Researcher: The starting design is a 78-residue minibinder: NEYERQLSFYEELVNEIEESGGFKAEVEEISRLLYRAYALLLRIERAGSAEARRLERRFLSVMARVQDIMIAIFEAEQ

Its target is an HTH LytTR-type domain-containing protein from Larkinella, possibly just one domain of it: MESTLVTHLSGWGNYTRIHYADGKEKVVCRTLKRALAKTPFSHFIRIHRKTAVNPFFVARIRWPANAQAGSARCIIKGSASPGGQSLTVSRRRIALVRRQFDQYHHVADGHS

In silico complex, binder last:
């Protein structure tokens, strides 16, 4: 009954699953790309071909030590799971995702 | 802070919806909810730890209502 915020979106084909912080889910007939083009999801960050996250709910991202160490892990706060939810950041998207999170915070990860 | 960033972002989103012209009742409700969320942030700034956590839950609940209205608009836009 209580409303909660959307933490992330997962896509497959012509459908997108909307994931709420309380574990509730809703399916819309939109590709992930189309859903991300529109309010209120236009600020979500696509971390994987099939996944985009609400940056408000990202507690932290565990970056790999180098490109050969594997994918990054995006840790979602405020999920129904007490320990949070871990989502995969595609290896090929790591550089772009880092830039997009920097833009979201207006702070570069390195310091100047 | 992060709450202020989210509030500012939703204010920009509701402005975009208002410019479209098609959802006047929804824009009015969102605007009222965003004003309530802003008032909660001001109270949070002055609150002790326990009260701040209670007010933060209310802030997030108000923002979730805004989100739900925006998702309803999103679904209505074919």
């Amino acid at each position: 009954m209580e409303s909660t915020l959307v933490t992330h979106l997962s896509g497959w084909g012509n459908y997108t699953r909307i994931h709420y912080a309380d574990g509730k889910e809703k399916v819309v007939c939109r590709t992930l790309k189309r859903a991300l083009a529109k309010t209120p999801f236009s600020h979500f960050i696509r971390i994987h071909r099939k996944t985009a996250v609400n940056p408000f709910f990202v507690a932290r991202i565990r970056w790999p030590a180098n490109a050969q160490a594997g994918s990054a892990r995006c840790i979602i706060k405020g999920s129904a799971s007490p320990g949070g939810q871990s989502l995969t950041v595609s290896r090929r998207r790591i550089a772009l995702v880092r830039r997009q999170f920097d833009q979201y915070h207006h702070v570069a990860d390195g310091h100047s | 802070n992060e709450y202020e960033r989210q509030l500012s972002f939703y204010e920009e989103l509701v402005n975009e919806i208002e410019e479209s012209g098609g959802f006047k009742a929804e824009v009015e409700e969102i605007s009222r909810l965003l004003y309530r969320a802003y008032a909660l942030l001001l109270r949070i700034e002055r609150a002790g730890s326990a009260e701040a956590r209670r007010l933060e839950r209310r802030f997030l609940s108000v923002m979730a209502r805004v989100q739900d209205i925006m998702i309803a608009i999103f679904e209505a836009e074919q």

How does the binder sit?

Modeller: The structures and binding changes here are computed predictions, not observations. The binder uses helices 1 and 3. Helix 1 begins against target F56 and Y104, then passes H43 to reach the target's T39 and P40 loop. On helix 3, A64, Q67 and D68 follow target residues S3 to V6, while M70, I71 and F74 gather around target P40. Binder E75 forms a salt bridge with target K26. This is our first reference, the best design so far, on which the next substitution is made and judged.

Researcher: Would you class D68H as affinity-enhancing, affinity-reducing or neutral?

Modeller: Strongly affinity-reducing, by prediction. Binder D68 hydrogen-bonds to target S3, whereas the histidine design cannot be placed reliably on the target. A bulkier ring may fit poorly there, though no dependable structure confirms it. D68 stays.

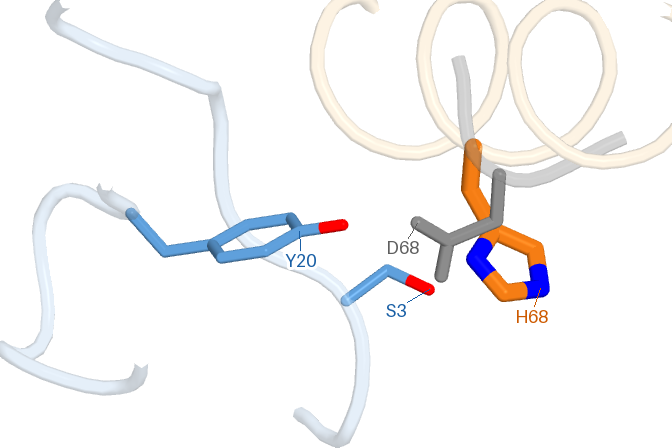
D68H beside target S3 and Y20, with the old side chain gray, the new one orange and target residues blue. Throughout, dashed lines are the polar contacts of just the one model drawn; the discussion ignores those that don't recur across predictions.

Researcher: Is L13R, in helix 1, bad news for binding?

Modeller: Yes, predicted binding suffers. Leucine rests against target T39 and P40, but arginine keeps only T39. Binder E2 and Q6 also lose their hydrogen bonds to target Y104. A flexible, charged side chain probably covers the proline less well. The reference is unchanged.

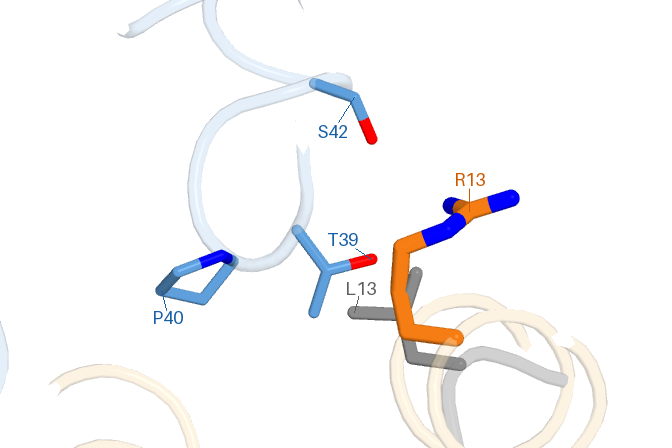
L13R with target T39, P40 and S42.

Researcher: Does E2K/F9I do anything to binding at all?

Modeller: Yes, it strengthens predicted binding and becomes the reference. In helix 1, I9 keeps phenylalanine's contact with target H43 and adds target F56. K2 gives up glutamate's contacts with target F56 and Y104 and sits near the like charge of target K77. Binder Q6 also loses its hydrogen bond to target Y104. Better nonpolar packing may outweigh those costs, but neither substitution is isolated.

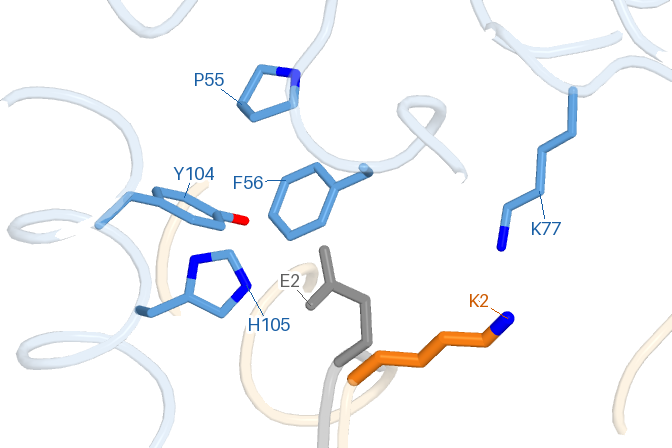
E2K with target P55, F56, K77, Y104 and H105.

Researcher: Is F74Q tolerated without loss of affinity?

Modeller: No, computed affinity drops, so F74 stays. Late in helix 3, its ring lies among target V28, R30, A35, K38, P40 and F41. Glutamine hydrogen-bonds to target R30 and the T39 backbone but gives up most of that packing. The polar bonds apparently cannot replace a broad aromatic surface.

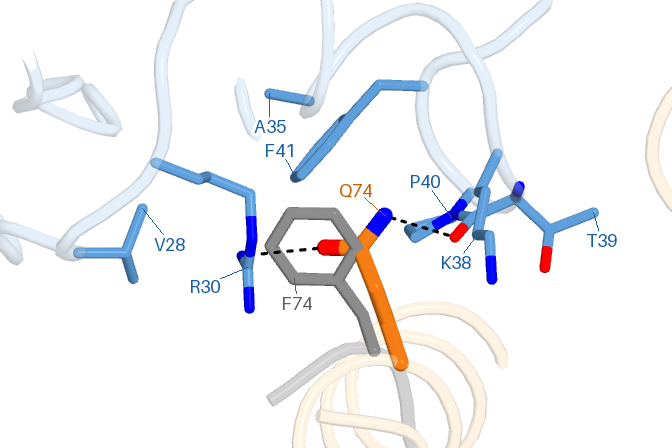
F74Q among target V28, R30, A35 and K38 through F41.

Researcher: After A64H, does binding go down?

Modeller: Yes, it is predicted to fall sharply. This helix 3 alanine sits against target S3 and T4, and with histidine no trustworthy bound arrangement emerges. I infer that a space suited to a methyl group cannot take a ring. The reference keeps A64.

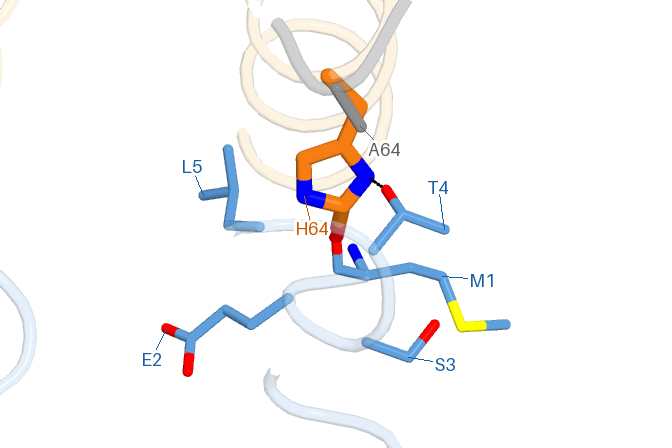
A64H alongside target M1 through L5.

Researcher: Does I71T make the association less stable?

Modeller: Yes, the modelled association is far less stable, and I71 is retained. From helix 3, isoleucine covers target P40 and F41, while the threonine design has no reliable placement. A smaller side chain with a hydroxyl is probably a poor partner for those nonpolar rings.

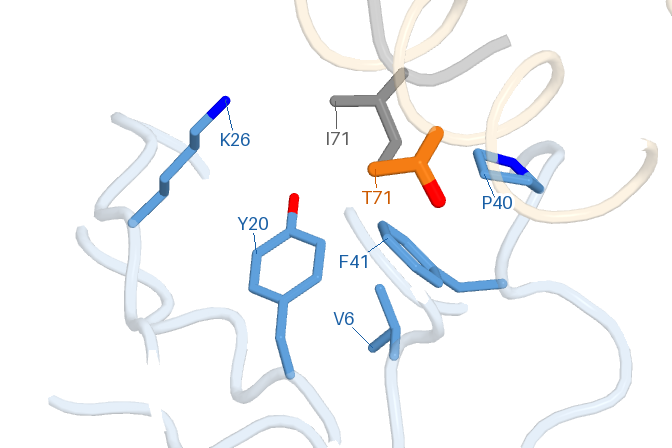
I71T with target V6, Y20, K26, P40 and F41.

Researcher: How would you classify E75D/E77L?

Modeller: As greatly reducing predicted affinity, so neither is kept. In the reference, E75 pairs with target K26, and E77, in the loop after helix 3, only grazes target R30 and K38. The new design's placement is uncertain. Shortening one acid and removing another near these basic residues might hurt, but this design cannot separate the two effects.

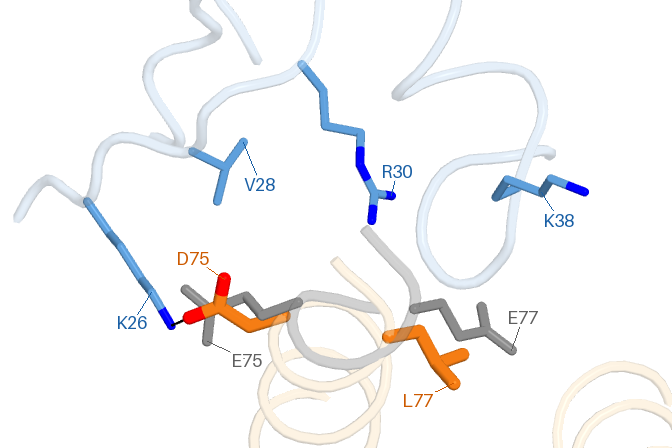
E75D/E77L with target K26, V28, R30 and K38.

Researcher: Is K2Y/E16Y bad news for binding?

Modeller: Yes, binding is expected to suffer, and the reference stands. Y2 removes the charge near target K77, hydrogen-bonds to target H43 and touches target P55, F56 and Y104. Farther along helix 1, Y16 trades a hydrogen bond to target T39 for contact with target K38. Binder L13, I17 and M70 each lose contact with target T39 or P40, so the new rings may come at the expense of the hold on that loop.

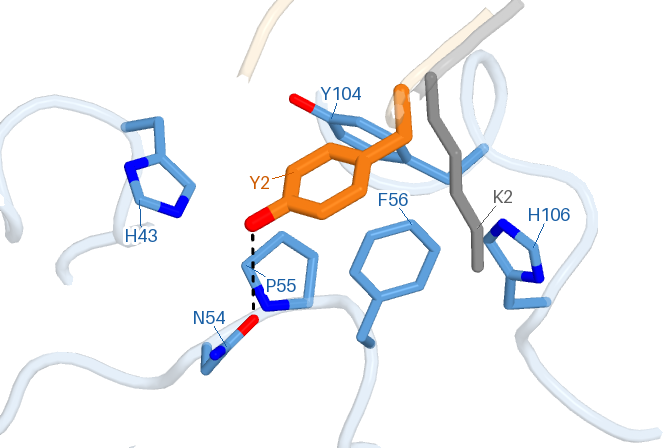
K2Y near target H43, P55, F56 and Y104, with the old binder laid onto the new pose.

Researcher: Does L13Y have any effect on binding?

Modeller: Yes, modelled binding strengthens, making this the reference. Tyrosine preserves leucine's contacts with target T39 and P40, reaches target H43, and hydrogen-bonds to the side chains and backbone of target S42 and H43. Binder R5 also gains a bond to the backbone of target Q103. Unlike arginine, tyrosine seems to supply both a surface for the proline and a well-placed polar tip.

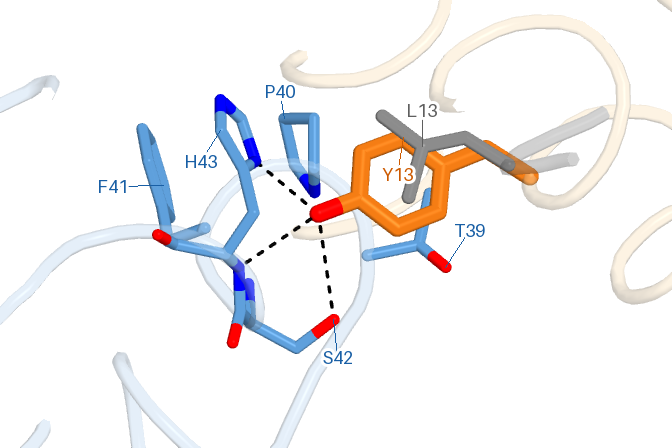
L13Y against target T39 through H43.

Researcher: Is R65K tolerated?

Modeller: Yes, with predicted affinity about unchanged. Either side chain at this helix 3 position only brushes target S3, so there is probably little to gain or lose. The reference keeps R65.

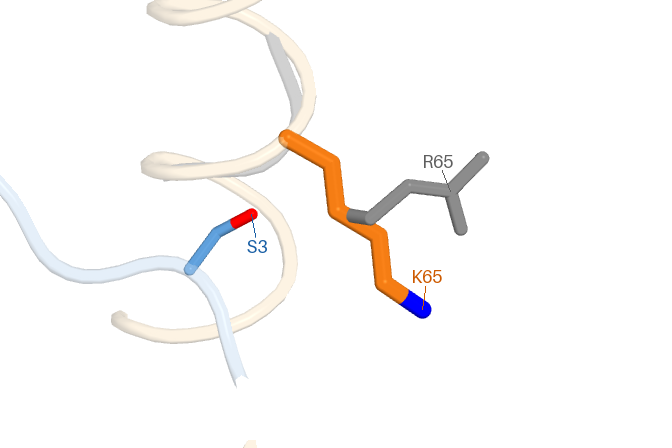
R65K near target S3.

Researcher: Does binding go down after Q6L?

Modeller: No, predicted binding goes up, and L6 is carried forward. Both side chains reach from helix 1 to target F56, but nonpolar leucine plausibly suits that ring better, especially as glutamine no longer bonds to target Y104 in the reference. Binder K2 gains contact with target F56 and binder I71 with target Y20, while binder M63 and Q78 lose contacts.

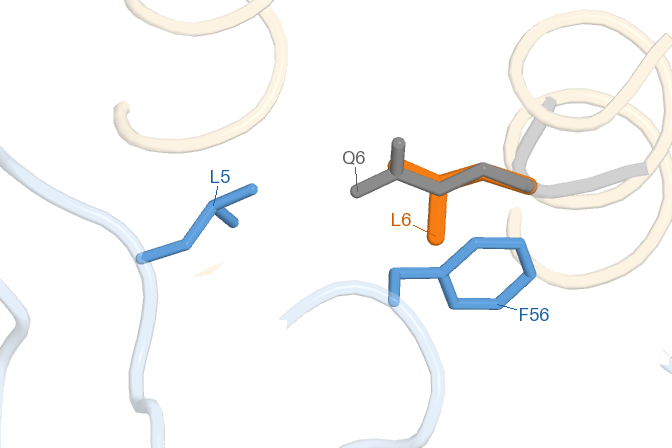
Q6L with target L5 and F56.

Researcher: Does E77Q destabilize the association?

Modeller: No, computed stability is about the same. In the current reference, E77 has a salt bridge to target K38 and a hydrogen bond from its backbone to target R30. Glutamine merely skims R30, suggesting those bonds add little overall. E77 remains.

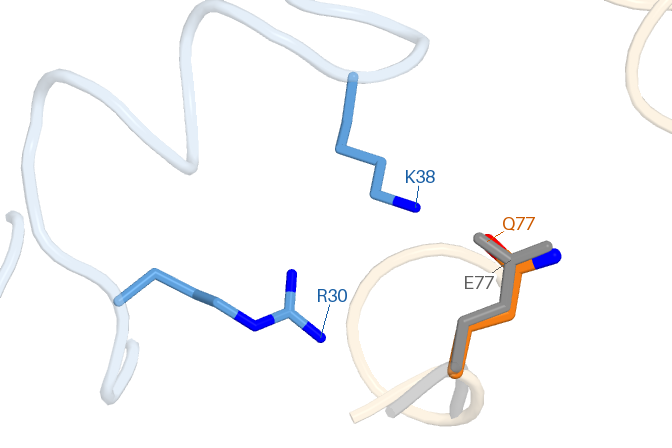
E77Q with target R30 and K38.

Researcher: Is A64L/D68G affinity-enhancing, affinity-reducing or neutral?

Modeller: Severely affinity-reducing in the prediction, so it is dropped. Alanine touches target S3, T4 and L5, whereas leucine reaches only L5, and glycine loses aspartate's bond to target S3. The backbone of binder F74 also loses its bond to target R30. Crowding at 64, the missing bond or glycine's tendency to loosen helices could each contribute.

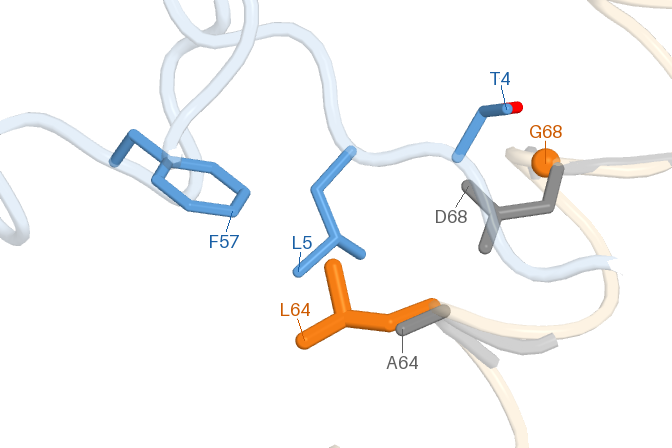
A64L/D68G near target T4, L5 and F57, with the old binder laid onto the new pose.

Researcher: Is R5N/I9S bad news?

Modeller: Yes, modelled binding suffers badly, and neither is kept. Binder R5 lies against target F56 and Y104 and hydrogen-bonds to target Q103. Asparagine holds only Y104, bonding to its backbone. Serine hardly reaches target H43 and loses isoleucine's contact with target F56, while binder Y13 loses its bonds to target S42. These short polar side chains probably leave the aromatic patch poorly covered.

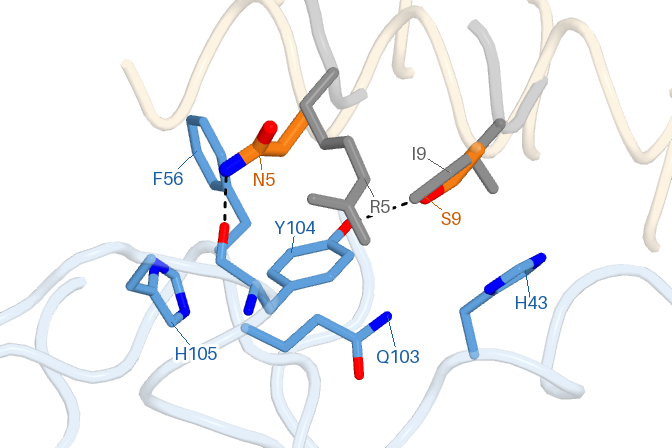
R5N/I9S with target H43, F56, Q103, Y104 and H105.

Researcher: Does R5K/E16D do anything to binding?

Modeller: Not really, it is predicted to be neutral, and the reference holds. Lysine loses arginine's bonds to target Q103 but still lies against target F56 and Y104. Aspartate loses glutamate's bond to target T39. That suggests these hydrogen bonds are dispensable and a long side chain at position 5 may be enough.

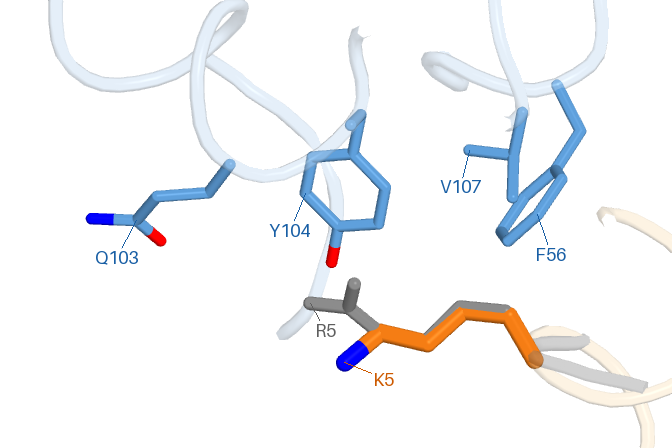
R5K with target F56, Q103, Y104 and V107.

Researcher: Is E75D alone tolerated without loss of affinity?

Modeller: Yes, computed affinity is essentially unchanged, and E75 stays. Aspartate loses packing against target K26 and V28 but preserves the salt bridge to K26. This points to E77L, or the combination, as the trouble in E75D/E77L, although the reference has changed since then.

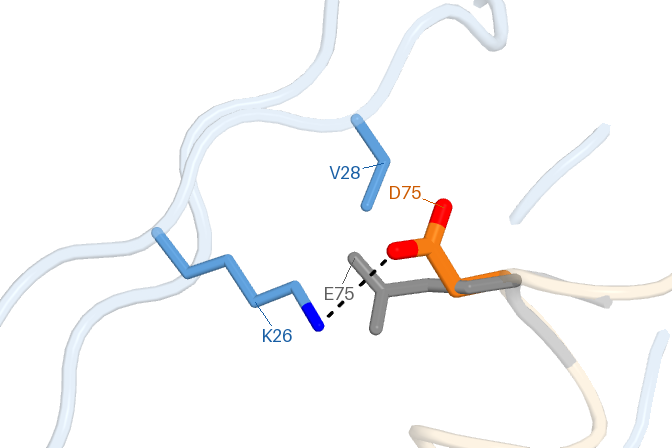
E75D with target K26 and V28.

Researcher: After R57A, does binding go down?

Modeller: No, it is expected to stay level. Neither arginine nor alanine at this helix 3 position makes lasting contact with the target, which probably explains it. R57 is retained.

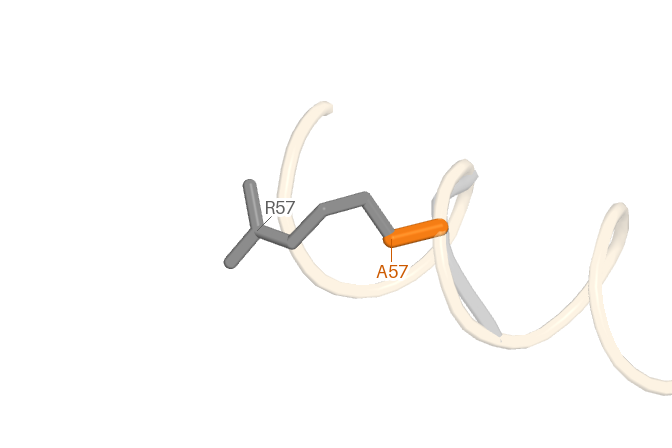
R57A, with no target residue close enough to draw.

Researcher: Does L6Y make the association less stable?

Modeller: Yes, predicted stability falls, so L6 stays. Tyrosine keeps leucine's contact with target F56 and adds target L5. Binder E77 loses its salt bridge to target K38, but neutral designs lose that too, so the contacts do not explain this result.

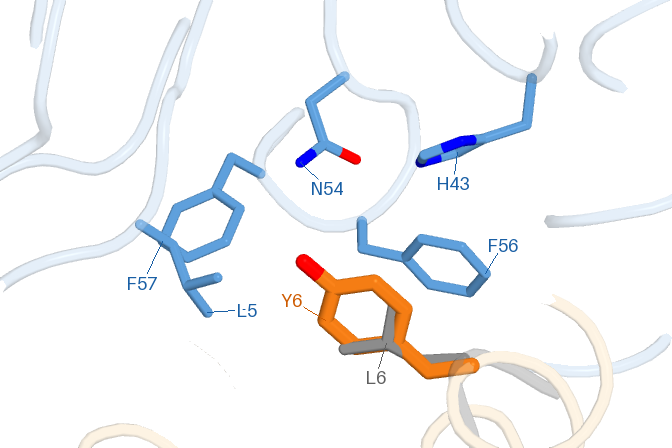
L6Y with target L5, H43, N54, F56 and F57.

Researcher: Which design is best overall?

Modeller: The one carrying E2K/Q6L/F9I/L13Y. It is predicted to bind far better than the start, with a confidently modelled interface. Its sequence is: NKYERLLSIYEEYVNEIEESGGFKAEVEEISRLLYRAYALLLRIERAGSAEARRLERRFLSVMARVQDIMIAIFEAEQ

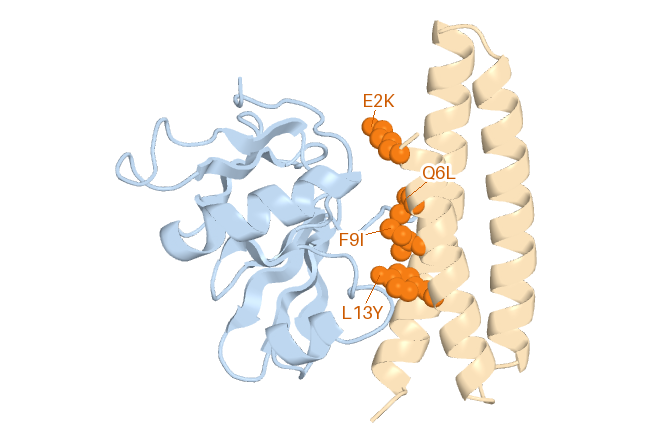
The whole final complex, with the target pale blue, the binder pale orange and side chains that differ from the start as orange spheres.

Researcher: What does this target want from a binder?

Modeller: On helix 1, the predictions favor aliphatic side chains around target F56: leucine at 6 and probably isoleucine at 9, though the latter is never changed alone. Position 5 appears to suit a long arginine or lysine lying against target F56 and Y104. At 13, they favor tyrosine, which both covers and hydrogen-bonds to the target loop from T39 to H43.

On helix 3, they favor keeping small A64 and hydrogen-bonding D68 beside the target's N-terminal stretch, nonpolar I71 over target P40 and F41, and aromatic F74 next to them. Either acid at 75 can pair with target K26. Binder Q67 and M70 also sit in the interface, but their preferences are untested.

The predictions argue against bulk at 64, polar replacements at 71 or 74, histidine at 68, arginine at 13 and tyrosine at 6. They also disfavor short polar residues at 5 and 9 together, paired tyrosines at 2 and 16, and E75D/E77L. Overall, they favor preserving close nonpolar packing and adding hydrogen bonds where that packing survives.